The starting design was a 113-residue nanobody modelled against a largely helical sequence from the glycine--tRNA ligase beta subunit of Gammaproteobacteria. All structures and binding changes described here were predicted by computation, and none was observed experimentally. Residues are numbered sequentially along each chain.

Target: MLICAQIETGAEANLHAAIAAASSTITPLLATRSYVDVLKHLADLRAPVDAFFEGVMVMVDDTAKRRNRLSLLAQLRRMFLEVADISLLHNVA

Starting design: QVQLVESGGGLVQPGRSLRLSCAASGYDYDYFRMAWYRQAPGKQRELVASIYLFFGPTYADSVKGRFTISRDNGKNTVYLQMNSLKPEDTAVYYCNVENSGYWGQGTQVTVSS

This is the structural model for those sequences.
């Protein structure tokens, strides 16, 4: 359940929920090296990501909104880069 | 201060190639979807290509197979390689950091005999 005090409804809230759900699903899959399934779940983020960039202005004057929106993008970036780094490390290490 | 500077436009004959560059400064933009737009005289600005994280690039149907968007994260630079140029590609091309409100000044591409 989202706590909406710091997150607006609509595309922003949908992206926040999608990231949280994907993270919960992917964590055990990474532990078992189920990378094809991980990539499938990450690919499912495309629709909420596209909706976010089509409907949400990030660099706004409202500092709390800007910080929250930048935090969502940082979480998304970290999740994708973590998957790439882990895949490389397992192949090398 | 955020700046976006497009370069690489020019006048070329049909069938030739150009490479556009967009240098971004002031922010680390690999968090954002980056895009090229174009606007021909009397027409609305249209998306040409976009690039974000590990998602595959998006292209307008009219440029698929001819244009390639790419990104150099170390230099905070986005490129648009435009091959097999047609007169219909004539436009001002704009670089954009999506949802930031930041646009470049644009670079003119003219494809003419």

The binder's CDR1 lay against target Val58, Met59 and the helix running from Leu70 to Arg77, with salt bridges from binder Asp30 to target Arg77 and from binder Arg33 to target Asp50. CDR2 covered a mostly hydrophobic surface formed by target Leu45, Arg46, Val49, Phe53, Leu76 and Phe80. In CDR3, Asn99 hydrogen-bonded to the target backbone along the stretch from Phe53 to Met59. Each edit below was made in the binder.

The first design carried Gly56Ser+Gly101Pro. Gly56 had a backbone hydrogen bond to target Arg46, and Gly101 only grazed target Met57. Introduced into the starting design, the pair produced essentially no net change in predicted binding. Ser56 kept the bond, which needs no particular side chain, and Pro101 brushed target Met59. Neither edit was retained.

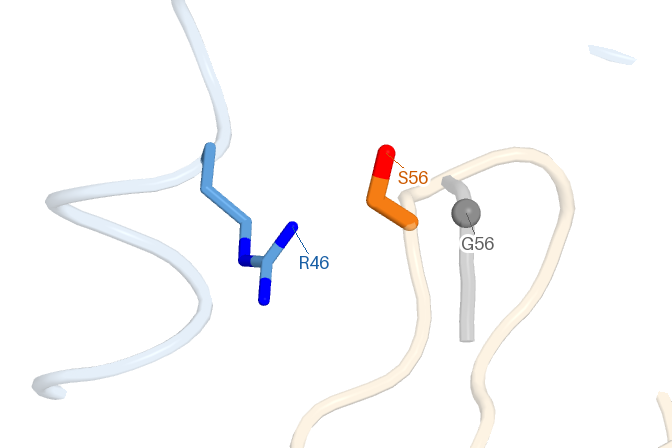
Gly56Ser beside target Arg46, with the old side chain gray, the new one orange and target residues blue. Dashes in these pictures mark polar contacts in a single prediction; the description keeps to bonds found in a majority of the models.

Phe54Arg+Thr58Ser altered two CDR2 residues: Phe54 rested on target Phe80, and Thr58 hydrogen-bonded to target Arg46. When these edits were put into the binder, predicted affinity roughly held. Arg54 still lay on Phe80, as arginine can against an aromatic ring. Ser58 barely reached Arg46, while binder Asn99 gained a hydrogen bond to the backbone of target Phe52. The starting design remained the running best.

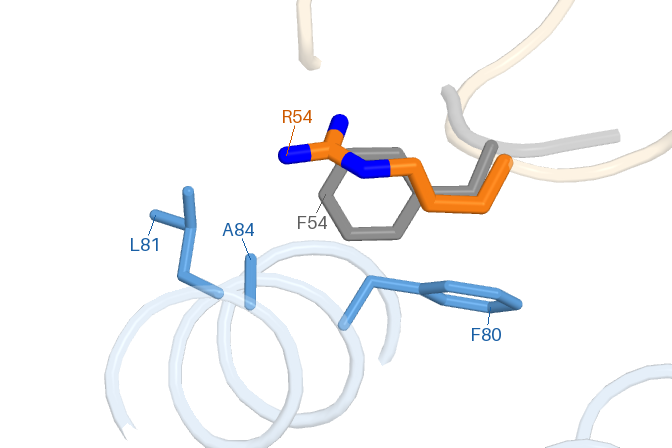
Phe54Arg with target Phe80, Leu81 and Ala84.

Asn99Tyr replaced the residue that hydrogen-bonded to the backbone of target Phe53, Val56, Val58 and Met59. The sequence containing it was predicted to bind more loosely and was set aside. It could not be placed reliably on the target. A small amide can pair with exposed backbone at close range, and a bulky ring probably could not.

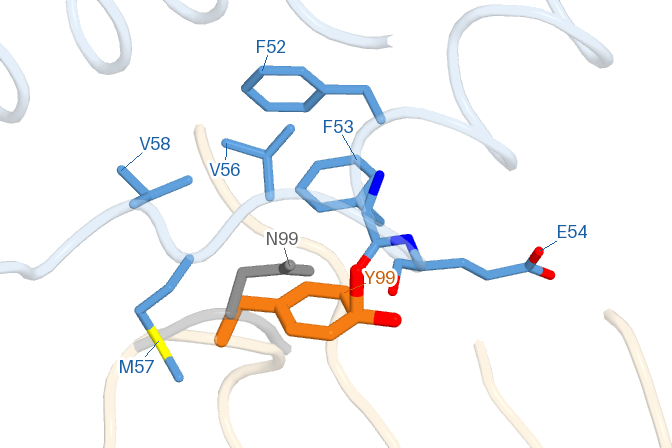
Asn99Tyr with target Phe52, Phe53, Glu54, Val56, Met57 and Val58.

Gly56Ser+Glu98Phe changed the glycine bonded to target Arg46 and a CDR3 glutamate that scarcely met target Phe53. As a result, predicted affinity increased, and this design became the running best. Ser56 kept the backbone bond and Phe98 settled against target Met59. Binder Phe32 lost contact with target Val58 and Met59, and binder Asp30 kept only its salt bridge to target Arg77. An aromatic ring plausibly suited this nonpolar spot better than a carboxylate, although neither edit was tested alone.

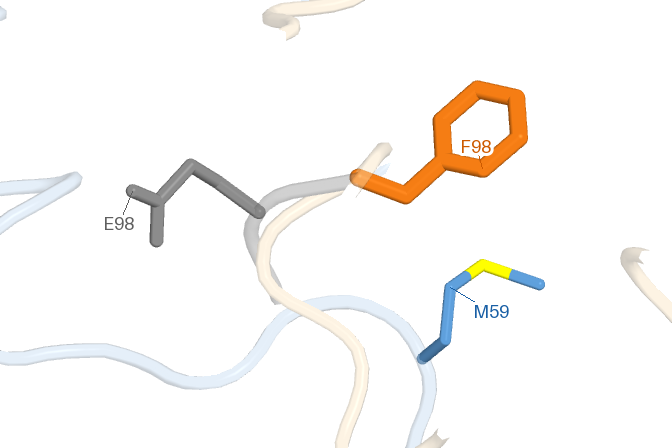
Glu98Phe near target Met59, with the old binder laid onto the new pose.

In Phe55Ile+Asn99Arg, the outgoing Phe55 had sat among target Leu45, Arg46, Val49 and Phe80, and Asn99 had bonded to the backbone of target Phe53, Val56 and Val58. The prediction made this pair a heavy loser for binding, and it was dropped. No dependable binding geometry emerged. Either the loss of the ring or a long, charged side chain beside the target backbone could have been responsible.

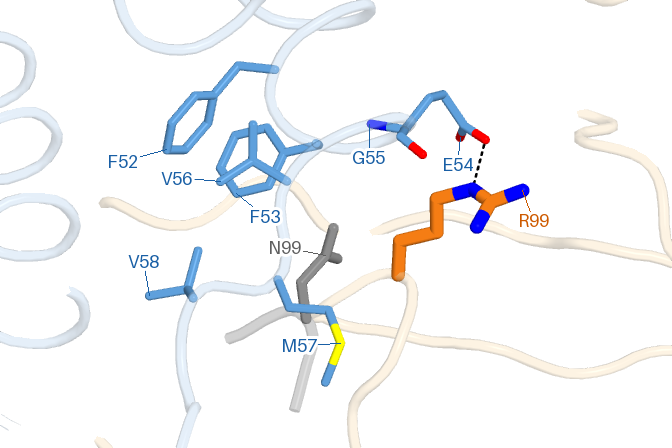
Asn99Arg with target residues Phe52 through Val58.

Asp30Asn+Tyr52Leu replaced the aspartate paired with target Arg77 and the tyrosine lying against target Val49, Phe53 and Leu76. The predicted outcome was a large loss of affinity, leaving the running best unchanged. The model found no convincing arrangement for the complex. Asparagine lacks the charge for a salt bridge and leucine covers less surface than tyrosine, but the two effects could not be separated.

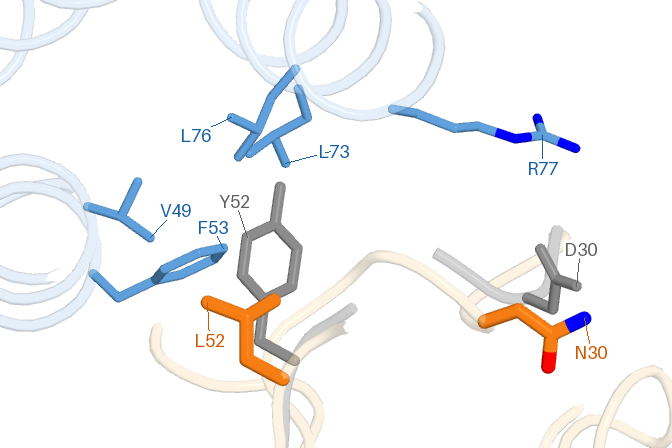
Tyr52Leu and Asp30Asn with target Val49, Phe53, Leu73, Leu76 and Arg77.

Phe55Arg changed only the ring seated among target Leu45, Arg46, Val49 and Phe80. Introduced into the running best, it produced a large loss in predicted binding and was discarded. The binder's position on the target became uncertain. The edit would have put a positive charge into a hydrophobic site next to Arg46, a likely mismatch on both grounds.

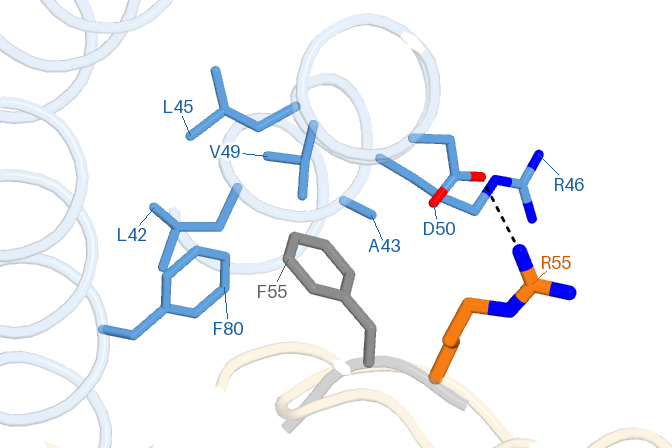
Phe55Arg with target Leu42, Ala43, Leu45, Arg46, Val49, Asp50 and Phe80.

Tyr29Phe+Tyr31Ile involved CDR1, where Tyr29 had no lasting target contact and Tyr31 leaned on target Arg77. With both edits in the binder, predicted affinity rose, giving a new running best. Phe29 still made no consistent contact, while Ile31 reached target Leu73 as well as Arg77. Binder Asp30 and Phe32 recovered their contacts with target Arg77, Val58 and Met59. In exchange, binder Phe98 left Met59, and binder Asn99 lost its packing against target Phe53 and its bond to Val58. A compact aliphatic residue may have let CDR1 fit the helix better, though an indirect effect of Phe29 was not excluded.

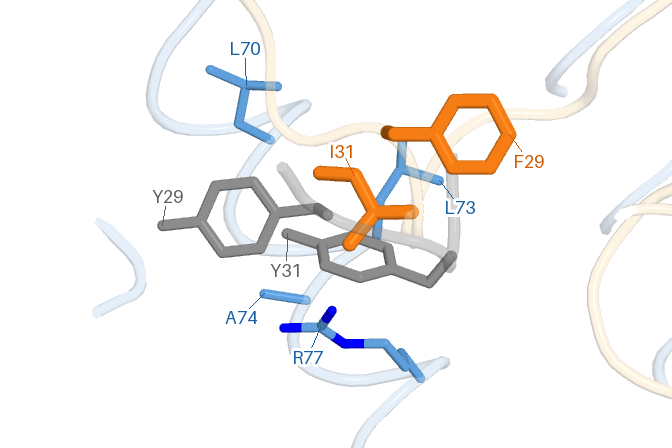
Tyr31Ile and Tyr29Phe with target Leu70, Leu73, Ala74 and Arg77.

Phe32Lys+Leu53Ala exchanged two hydrophobic residues. Phe32 touched target Val58, Met59 and Leu70, and Leu53 touched target Leu76, Arg77 and Phe80. The sequence containing these edits was predicted to bind far more loosely and was not kept. Its placement was too uncertain to assign contacts. Lysine seemed ill suited to the nonpolar surroundings of position 32, but the shortening at position 53 may also have contributed.

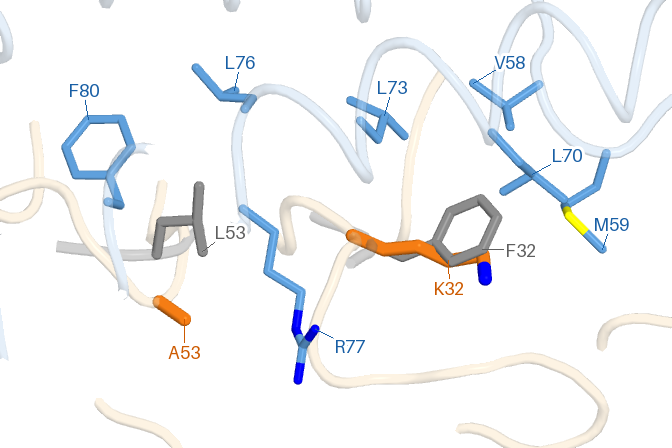
Phe32Lys and Leu53Ala with target Val58, Met59, Leu70, Leu73, Leu76, Arg77 and Phe80.

Arg33Lys altered the residue that formed a salt bridge with target Asp50 and lay against target Phe53. After this edit, predicted affinity stayed about level, and the running best kept its arginine. Lys33 maintained the Phe53 contact without the salt bridge. That ion pair therefore appeared dispensable, at least while a long, positive side chain remained.

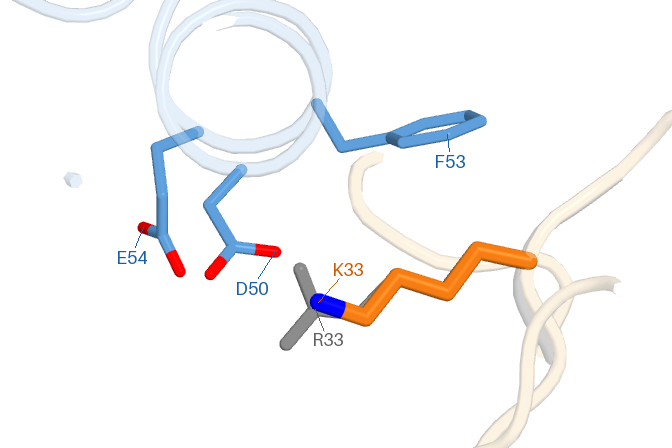
Arg33Lys with target Asp50, Phe53 and Glu54.

Phe55Leu returned to the ring that now contacted target Ala43 in addition to Leu45, Arg46, Val49 and Phe80. The edit ranked as a loser for predicted binding and was not adopted. Leu55 reached only Arg46 and Val49. Hydrophobic character alone was apparently not enough when the side chain could not span the site.

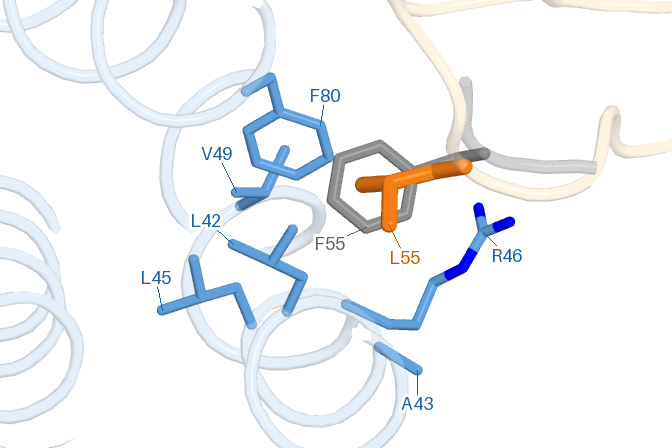
Phe55Leu with target Leu42, Ala43, Leu45, Arg46, Val49 and Phe80.

Tyr52Asn+Phe55Trp changed the tyrosine covering target Val49, Phe53 and Leu76, together with the phenylalanine between target Arg46 and Phe80. The predicted result was a steep loss of affinity, so the running best stood. No reliable complex was obtained. Asparagine may have left a hydrophobic patch uncovered, or tryptophan may have been too large for its site.

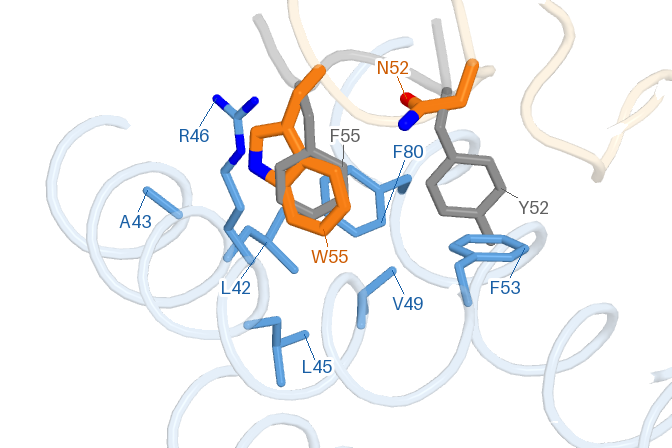
Phe55Trp and Tyr52Asn with target Leu42, Ala43, Leu45, Arg46, Val49, Phe53 and Phe80.

Phe55Val put a short, branched side chain in place of the ring touching target Ala43, Leu45, Arg46, Val49 and Phe80. Introduced into the running best, it produced a large loss in computed binding and was rejected. Val55 met only Arg46 and Phe80. The penalty exceeded that for leucine, consistent with a smaller residue leaving more of the site empty.

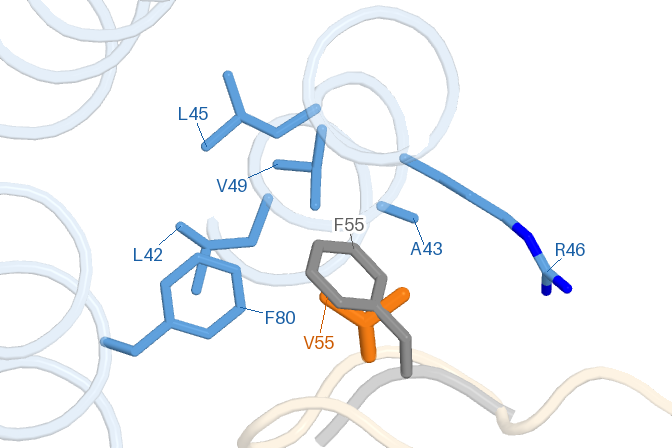
Phe55Val with target Leu42, Ala43, Leu45, Arg46, Val49 and Phe80.

Leu53Glu replaced the leucine resting against target Leu76, Arg77 and Phe80. When it was put into the binder, predicted affinity rose sharply, and the design became the running best. Glu53 traded the leucine's packing for a salt bridge with Arg77. Binder Arg33 added a salt bridge to target Glu54, binder Ser56 gained a further hydrogen bond to target Arg46, and binder Phe54 touched Arg77 while leaving target Ala84. Position 53 probably lay at the charged rim of the hydrophobic surface, where pairing with Arg77 was worth more than nonpolar contact.

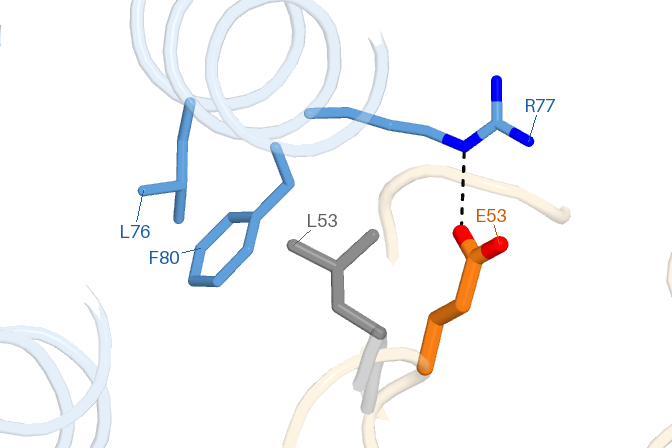
Leu53Glu with target Leu76, Arg77 and Phe80.

Phe55Gly removed the side chain lodged among target Leu45, Arg46, Val49 and Phe80. The sequence containing it was predicted to bind much more loosely and was not pursued. Gly55 in the binder made no persistent contact, and the newly gained links from binder Arg33 to target Glu54 and from binder Ser56 to Arg46 disappeared. The ring thus seemed both to fill its site and to steady other parts of the interface.

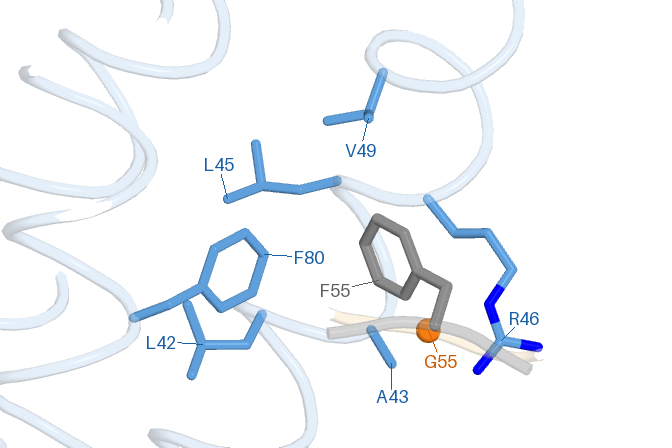
Phe55Gly with target Leu42, Ala43, Leu45, Arg46, Val49 and Phe80.

Arg33Tyr+Glu53Leu changed two charged residues. Arg33 paired with target Asp50 and Glu54 and touched target Phe53, while Glu53 paired with target Arg77. As a result of these edits, predicted affinity decreased greatly, and neither was kept. Tyr33 hydrogen-bonded to Asp50 and stayed against Phe53, and Leu53 resumed its earlier packing. Binder Phe55 regained target Ala43, but binder Phe54 left Arg77 and binder Ser56 lost its extra bond to target Arg46. Undoing Leu53Glu could explain much of the decline, so the effect of tyrosine itself remained unclear.

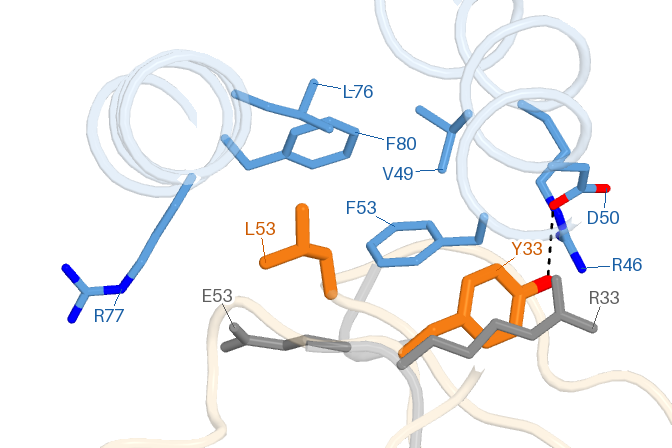
Arg33Tyr and Glu53Leu with target Arg46, Val49, Asp50, Phe53, Leu76, Arg77 and Phe80.

The best design overall carried Tyr29Phe+Tyr31Ile+Leu53Glu+Gly56Ser+Glu98Phe. It was predicted to bind far better than the start, with a confidently modelled interface in which binder Phe98 lay against target Phe53 and Glu54, and binder Tyr102 against target Met59.

Final design: QVQLVESGGGLVQPGRSLRLSCAASGYDFDIFRMAWYRQAPGKQRELVASIYEFFSPTYADSVKGRFTISRDNGKNTVYLQMNSLKPEDTAVYYCNVFNSGYWGQGTQVTVSS

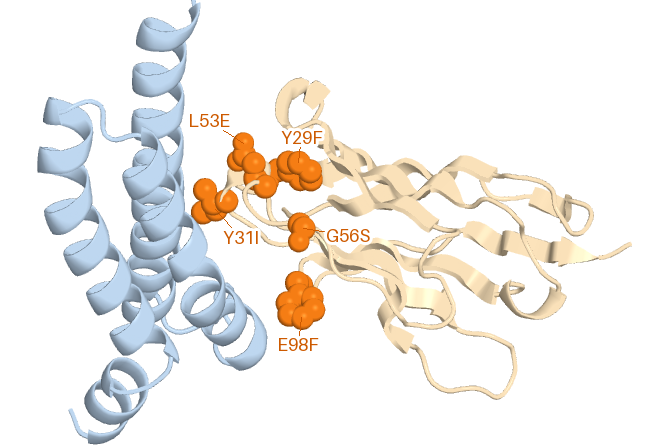
The whole final complex, with the target pale blue, the binder pale orange and side chains differing from the start as orange spheres.

Taken together, the predictions favored a hydrophobic centre edged with complementary charges. They most clearly favored phenylalanine at binder position 55, filling the site among target Leu45, Arg46, Val49 and Phe80, and glutamate at position 53, joining binder Asp30 in pairing with target Arg77. They also supported keeping binder Asn99 against the target backbone. Evidence from paired edits pointed to Tyr52 and Phe32 in the binder for covering the neighbouring nonpolar surfaces, with Ile31, Ser56 and Phe98 as members of beneficial combinations. Binder position 33 accepted arginine or lysine near target Asp50, and positions 54, 58 and 101 appeared tolerant of the edits tried. The predictions argued against smaller or positively charged residues at binder position 55, bulky ones at 99, and giving up the negative charge at 53.